# Shaping a minibinder against a Psychrobacter thioredoxin family protein

A cysteine, the first of a thioredoxin-like CxxC motif, was the most distinctive residue of this site. The target, a thioredoxin family protein from Psychrobacter, presented it on a loop, near a helical stretch that mixed acidic side chains with methionines.

Target sequence: MHNGNNIKALRARIIEASPNLCSAESSDKWWLLGTSGCHLCEIAEQLMVRFQSVQPITYENVDIADFNEDLMMEFATTIPVILTPSKRLDYPFSVMDLQQLLAHN

The starting minibinder, 80 residues long: SPERFFEAAYEELRPIAEEYGMGEEFEELFERLFRILKEKGPKAARRELRKPVLALGRSDMGEFGRELLEKIRELRRRFQ

Folding the sequences together gives this model.
């Protein structure tokens, strides 16, 4: 059972575990969680870039290899993952899924 | 001791990599990791060990990646 409060708490844990990652500037951004060399993460980013070109979202890449071990292991088998300020979306996802995420974010 | 951690990681991860036919790739990775450990320190080396293993997670090599991550986790517990 996940809701916006759970996602806000998760994003706060990520910021605490990776103080160089985010500032107040990142509070509105979508995060694309992954790591370099991850083929599905590259595909997901290509989709995000295309989506960003036609929709008013901002995102940044978040490398889970930089997390503390416990937090890293929460994502190790699910990347790529999109975290918005209030929702989580695990790969696979389509343009329609991103549109739904934006509409209900 | 970060050097002891990476030495143990080499010894204990190698049989897993050989089981999956990735022995040569594993040797190349650890040559690079020991260099990074000396030049940039243990935080950088740990990140560079994690990245290729994490990249396997959703691929057809996902079982290999999971076995590596579990062994790394076991090693971290022993060296804390």
């Amino acid at each position: 059972m996940h809701n916006g409060n759970n996602i806000k708490a998760l994003r706060a844990r990520i910021i605490e575990a990776s103080p160089n990652l985010c500032s107040a500037e990142s509070s509105d951004k979508w995060w694309l969680l992954g790591t370099s060399g991850c083929h599905l993460c590259e595909i997901a980013e290509q989709l995000m870039v295309r989506f960003q070109s036609v929709q008013p979202i901002t995102y940044e890449n978040v490398d889970i290899a930089d997390f503390n071990e416990d937090l890293m292991m929460e994502f190790a088998t699910t990347i790529p993952v999109i975290l918005t300020p209030s929702k989580r979306l695990d790969y696979p996802f389509s343009v329609m899924d991103l549109q739904q995420l934006l509409a209900h974010n | 001791s970060p050097e002891r951690f990476f030495e143990a990681a080499y010894e204990e991860l190698r049989p897993i990599a050989e089981e999956y036919g990735m022995g040569e790739e594993f040797e190349e990775l650890f040559e690079r990791l020991f260099r990074i450990l000396k030049e940039k320190g243990p935080k950088a080396a740990r990140r560079e060990l994690r990245k290729p293993v994490l990249a396997l997670g959703r691929s057809d090599m996902g079982e290999f990646g999971r076995e590596l991550l579990e062994k790394i986790r076991e090693l971290r517990r022993r060296f804390q």

All structures and binding outcomes here were predicted from modelled interfaces, not measured. Each mutant carried one substitution in the binder and was compared with the template, meaning the best design up to that point.

## The central helix and the scaffold around it

Introduced into the binder, K51Y gave a severely compromised predicted affinity. K51, on helix 3, had formed a salt bridge with target D63, and the tyrosine mutant could not be placed on the target with confidence. A neutral ring cannot replace that charge pairing, though its bulk may also have mattered.

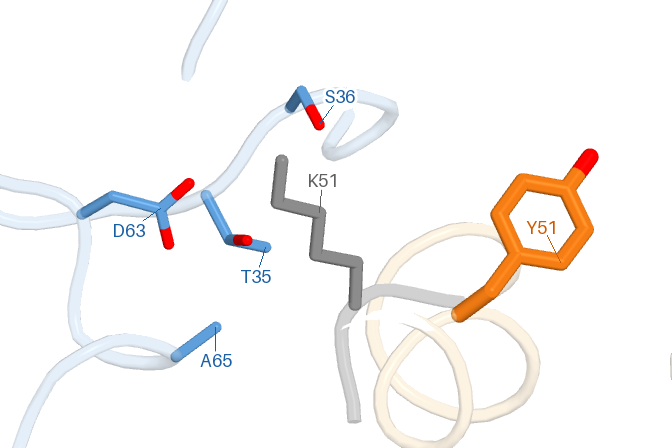
K51Y laid onto the template's pose, with the old side chain in gray, the new one in orange and target T35, S36, D63 and A65 in blue. In every panel, a dashed line is a polar contact in that particular model; the discussion ignores those that don't recur across predictions.

With M22Q, recognition of the target was predicted to continue essentially unaltered. Neither methionine nor glutamine at this helix 2 position kept up any contact with the target, which probably explained the indifference. The template retained M22.

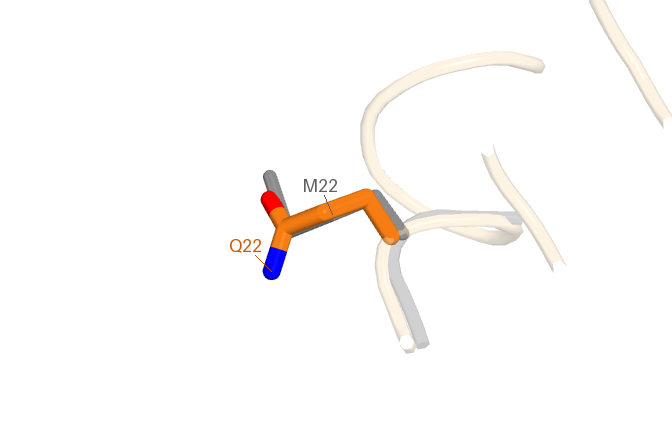
M22Q, with no target residue near enough to draw.

The computed affinity of the L54E mutant, set against the template, came out far behind. L54 on helix 3 had nestled among target I64, A65, M72 and A76, and with glutamate no reliable pose emerged. The likely cost was stripping water from a carboxylate to put it in a nonpolar patch.

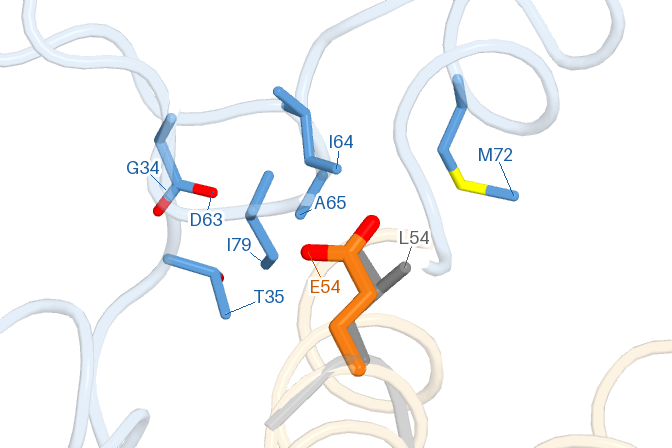
L54E laid onto the template's pose, beside target residues including D63, I64, A65 and M72.

The model suggested that L54F greatly hindered recognition of the target. Phenylalanine kept the hydrophobic character with which leucine had met the patch around target I64 and M72, yet the binding mode became uncertain. A broad, rigid ring was presumably a poor fit for that space.

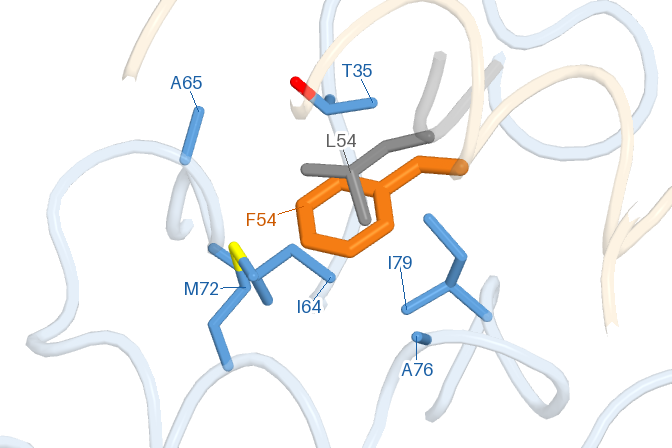
L54F among target T35, I64, A65, M72, A76 and I79.

R58P made predicted binding much weaker. From the loop after helix 3, R58 had lain against target L40 and T78 and hydrogen-bonded to the T78 backbone. The mutant gave no trustworthy complex, perhaps because proline is short, donates no hydrogen bond and constrains the loop.

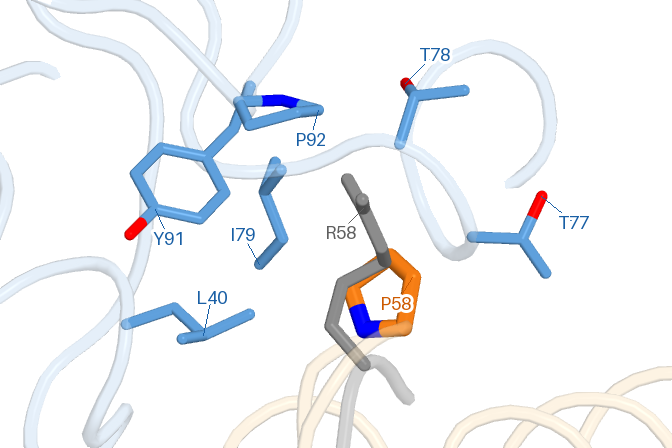
R58P with target L40, T77, T78, I79, Y91 and P92.

The binder was next modified through R46E, and its predicted affinity rose. Neither residue at this helix 3 position touched the target steadily, so the contacts did not explain the gain. One possibility was relief of charge repulsion within a helix rich in arginine and lysine. This mutant became the template.

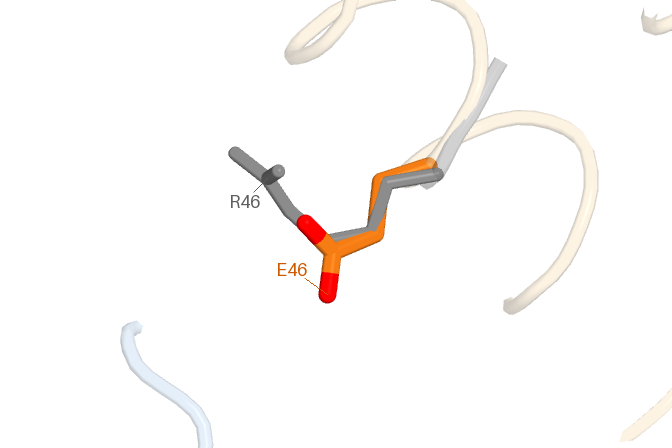
R46E, with no target residue within drawing distance.

## The loop arginine and the nonpolar patch

Placed in the new template, R58L left modelled affinity badly compromised. Here the arginine had rested on target L40, T77, T78 and I79, with hydrogen bonds to the backbones of T77 and I79. Leucine yielded no dependable pose, suggesting that this part of the target needed a hydrogen-bond donor as well as packing.

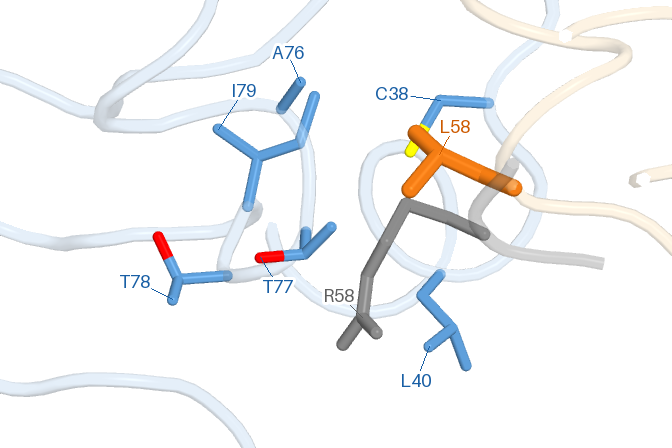
R58L with target C38, L40, A76, T77, T78 and I79.

When L54I was made, predicted recognition stayed about the same. Isoleucine kept leucine's contacts with target T35, I64 and M72 but gave up A65 and A76, while binder K51 picked up packing against target A65. An aliphatic side chain of equal size was apparently tolerated, but the template kept L54.

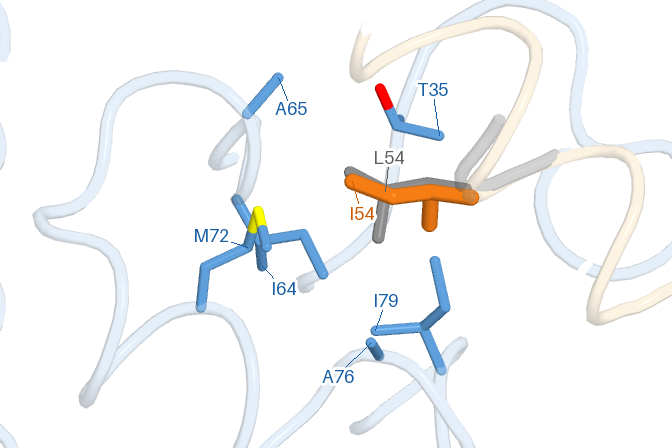
L54I among target T35, I64, A65, M72, A76 and I79.

Set against the template, the A55M mutant came out far behind in predicted affinity. A55 on helix 3 had sat directly against target G37 and C38, and the methionine version found no convincing placement. So close an approach to the cysteine loop probably left little room beyond a methyl group.

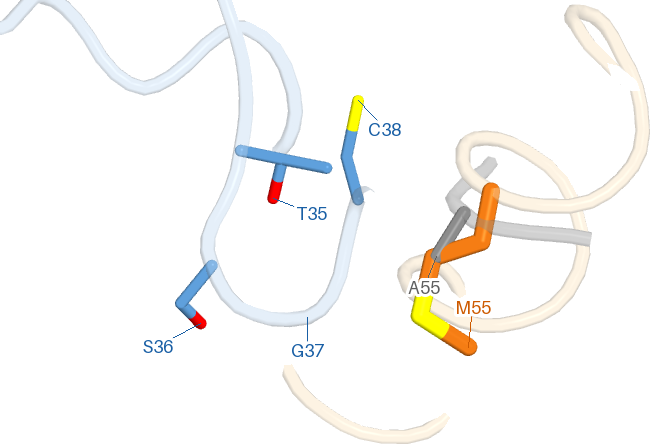
A55M facing target T35, S36, G37 and C38.

## The methionine pair and neighbouring contacts

Modelling suggested that R50W enhanced recognition of the target. R50 on helix 3 had hydrogen-bonded to the backbones of target A65 and F67 and packed against A65 and M72. Tryptophan instead lay across target M72 and M73, and since flexible methionine side chains pack well against aromatic rings, this plausibly outweighed the lost hydrogen bonds.

Elsewhere, binder R73 gained a salt bridge to target E69. Binder R58 let go of target I79 and moved its backbone hydrogen bonds from T77 and I79 to T78 and Y91. R50W joined R46E in the template.

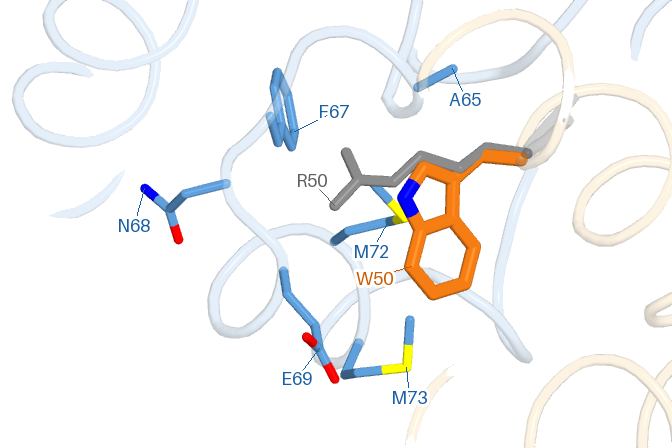
R50W with target A65, F67, N68, E69, M72 and M73.

R73V made computed binding far weaker. From helix 4, R73 had paired with target E69 and leaned on target M73, whereas valine only touched E69. Binder W50 also lost target M73, and binder R58 returned to its previous backbone partners. Arginine seemed to supply both the charge for the glutamate and the length to help cover the methionine.

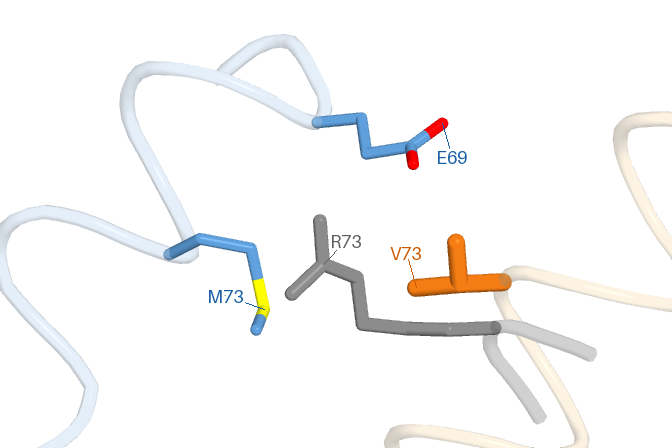
R73V opposite target E69 and M73.

With the binder altered by R58H, its expected affinity fell. Histidine preserved the packing against target L40, T77 and T78, but hydrogen-bonded to the T77 backbone in place of T78 and Y91. The loss was milder than with proline or leucine, although those were tried on earlier templates. A shorter polar side chain could apparently do part of arginine's job.

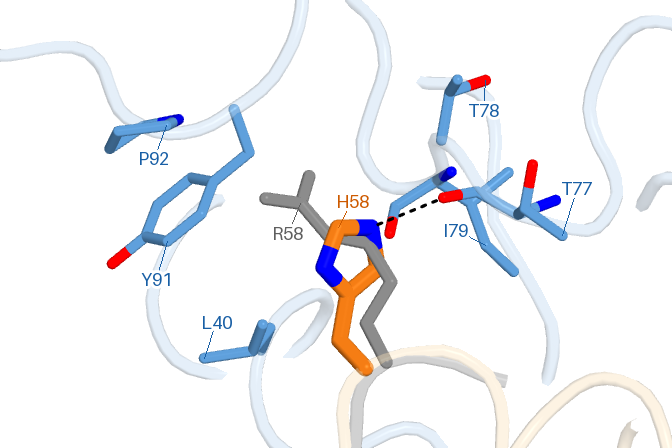
R58H with target L40, T77, T78, I79, Y91 and P92.

Once introduced, L54M compromised the predicted affinity. Methionine met the same target residues as leucine, I64, A65, M72 and A76, so its own contacts did not account for the drop. Around it, binder A55 lost target G37, and binder R58 traded packing on target L40 and T77 for Y91. Binder K51 gained a hydrogen bond to target S36, and binder L69 reached target A76. The longer, more flexible chain may have nudged the binder into a poorer seat.

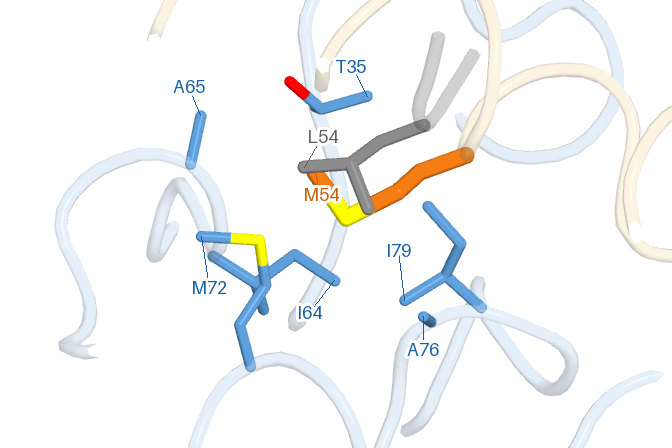
L54M among target T35, I64, A65, M72, A76 and I79.

## Along the binding face of helix 3

The model indicated that G57L enhanced recognition. Glycine at the end of helix 3 had only grazed target A76, whereas leucine packed against it. Binder R58 also swapped its backbone hydrogen bond from target Y91 to I79. Added nonpolar contact was a likely reason for the gain, perhaps aided by leucine's greater preference for helices. G57L was carried forward with R46E and R50W.

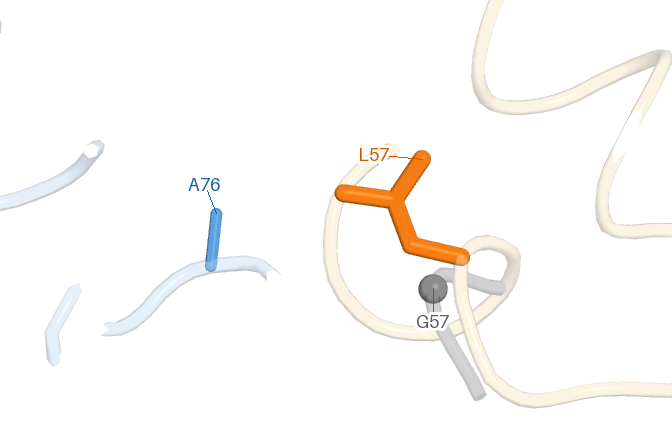
G57L next to target A76.

L54V made modelled binding much weaker. Valine held target I64 and M72 and touched T35, but lost A65 and A76. Binder W50 also came off target M73, binder L57 came off target A76, and binder R58 lost its hydrogen bond to target T78 while gaining packing on I79. Isoleucine had made the same direct contacts without penalty on an earlier template, so valine's smaller size was a likelier culprit than its branching.

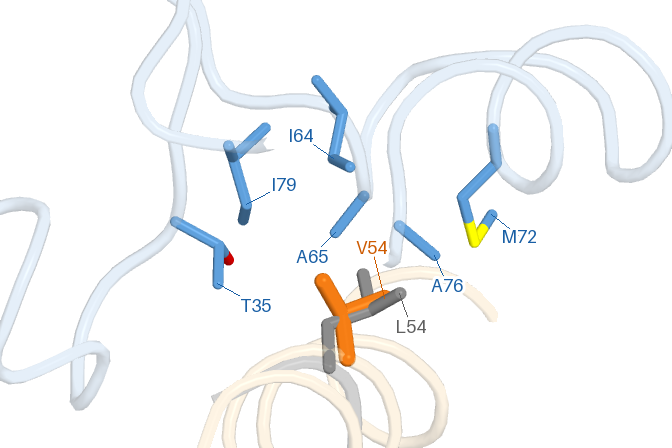
L54V among target T35, I64, A65, M72, A76 and I79.

The predicted affinity of the R47E mutant came out behind the template's. R47 had packed against target A65 and D66 and formed a salt bridge with D66. Glutamate still touched D66, but now set like charges side by side, which probably drove the loss. Among other shifts, binder L57 lost target A76 and binder R76 lost its packing on target E69. The charge reversal that helped at position 46 thus hurt one residue along, where the side chain faced an acid.

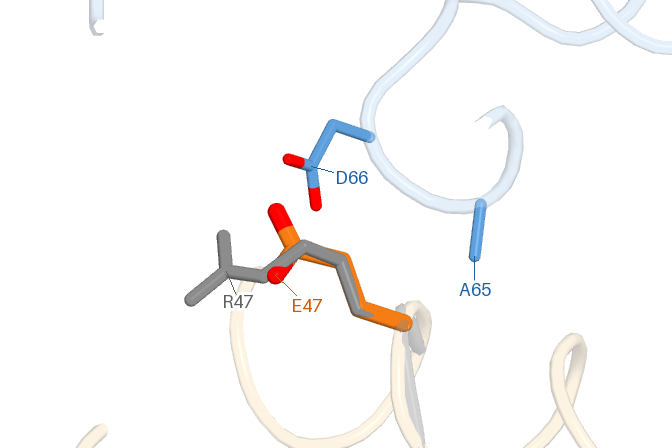
R47E beside target A65 and D66.

With A55L in place, recognition was predicted to deteriorate sharply. Leucine still contacted target G37 and C38, and binder K51 gained hydrogen bonds to target T35 and S36. However, binder R47 lost its packing on target D66, and binder R58 lost target L40 and its hydrogen bond to T78. As with methionine here, extra bulk seemed to keep the helix from settling against the target.

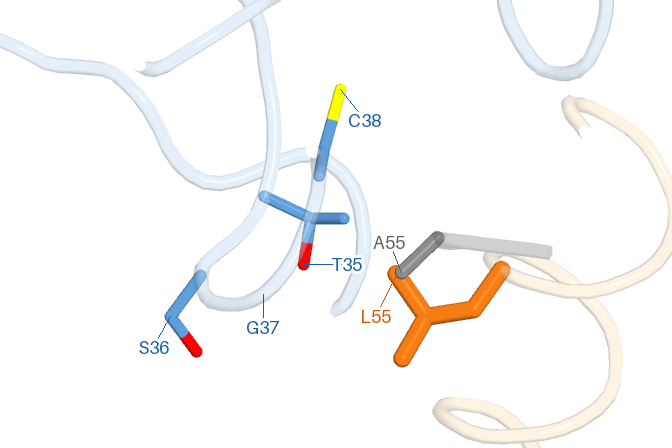
A55L facing target T35, S36, G37 and C38.

The binder was modified through L57F, and its computed affinity fell steeply. Phenylalanine rested on target A76 as leucine had, but binder W50 and R73 both lost target M73. Binder R58 shifted a hydrogen bond from target T78 to T77 and added packing on I79. The ring may have kept its local contact at the price of tilting the binder away from that methionine.

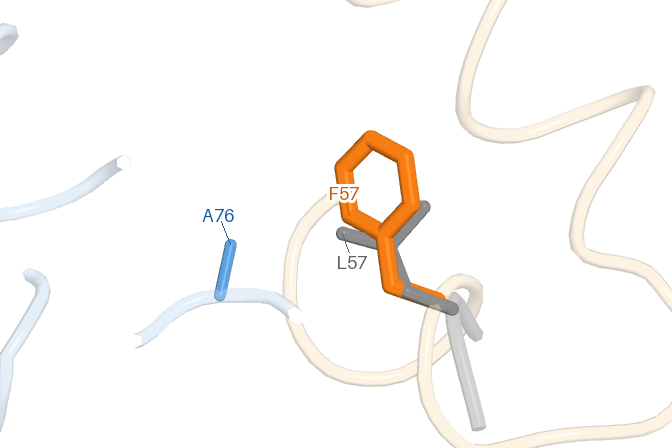
L57F next to target A76.

## The assembled interface

The best design combined R46E, R50W and G57L. It was predicted to bind far better than the starting design, and its interface was modelled with confidence.

Final sequence: SPERFFEAAYEELRPIAEEYGMGEEFEELFERLFRILKEKGPKAAERELWKPVLALLRSDMGEFGRELLEKIRELRRRFQ

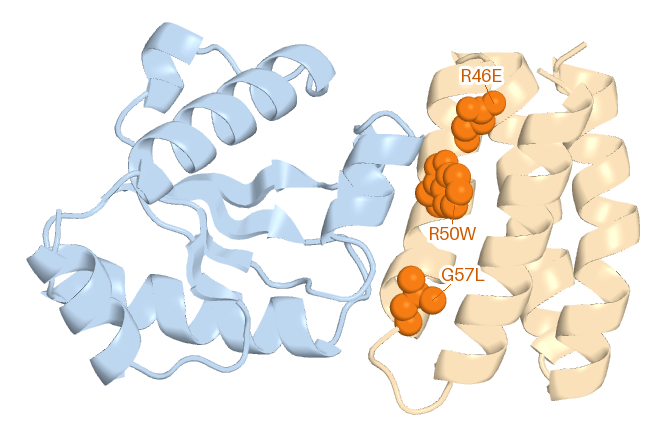
The whole final complex, with the target in pale blue, the binder in pale orange and the side chains that differ from the start as orange spheres.

The predictions favored a closely fitted nonpolar centre on binder helix 3. That meant tryptophan at 50 over target M72 and M73, leucine at 54 among target I64, A65, M72 and A76, and leucine at 57 against target A76. Isoleucine was a comparable option at 54 where it was tried, and a small alanine suited position 55, against target G37 and C38.

Around that centre they favored long, basic side chains on the binder: R47 for target D66, K51 for target D63, and R73 for target E69, which the unvaried binder R76 also bridged. Position 58 did best with arginine, which hydrogen-bonded to the target backbone around T78 and I79. Away from the contacts, glutamate was preferred to arginine at 46.

The changes to avoid, by these predictions, were acids at binder positions 47 and 54, aromatic rings at 51, 54 and 57, valine or methionine at 54, added bulk at 55, and loss of the arginine at 58 or 73.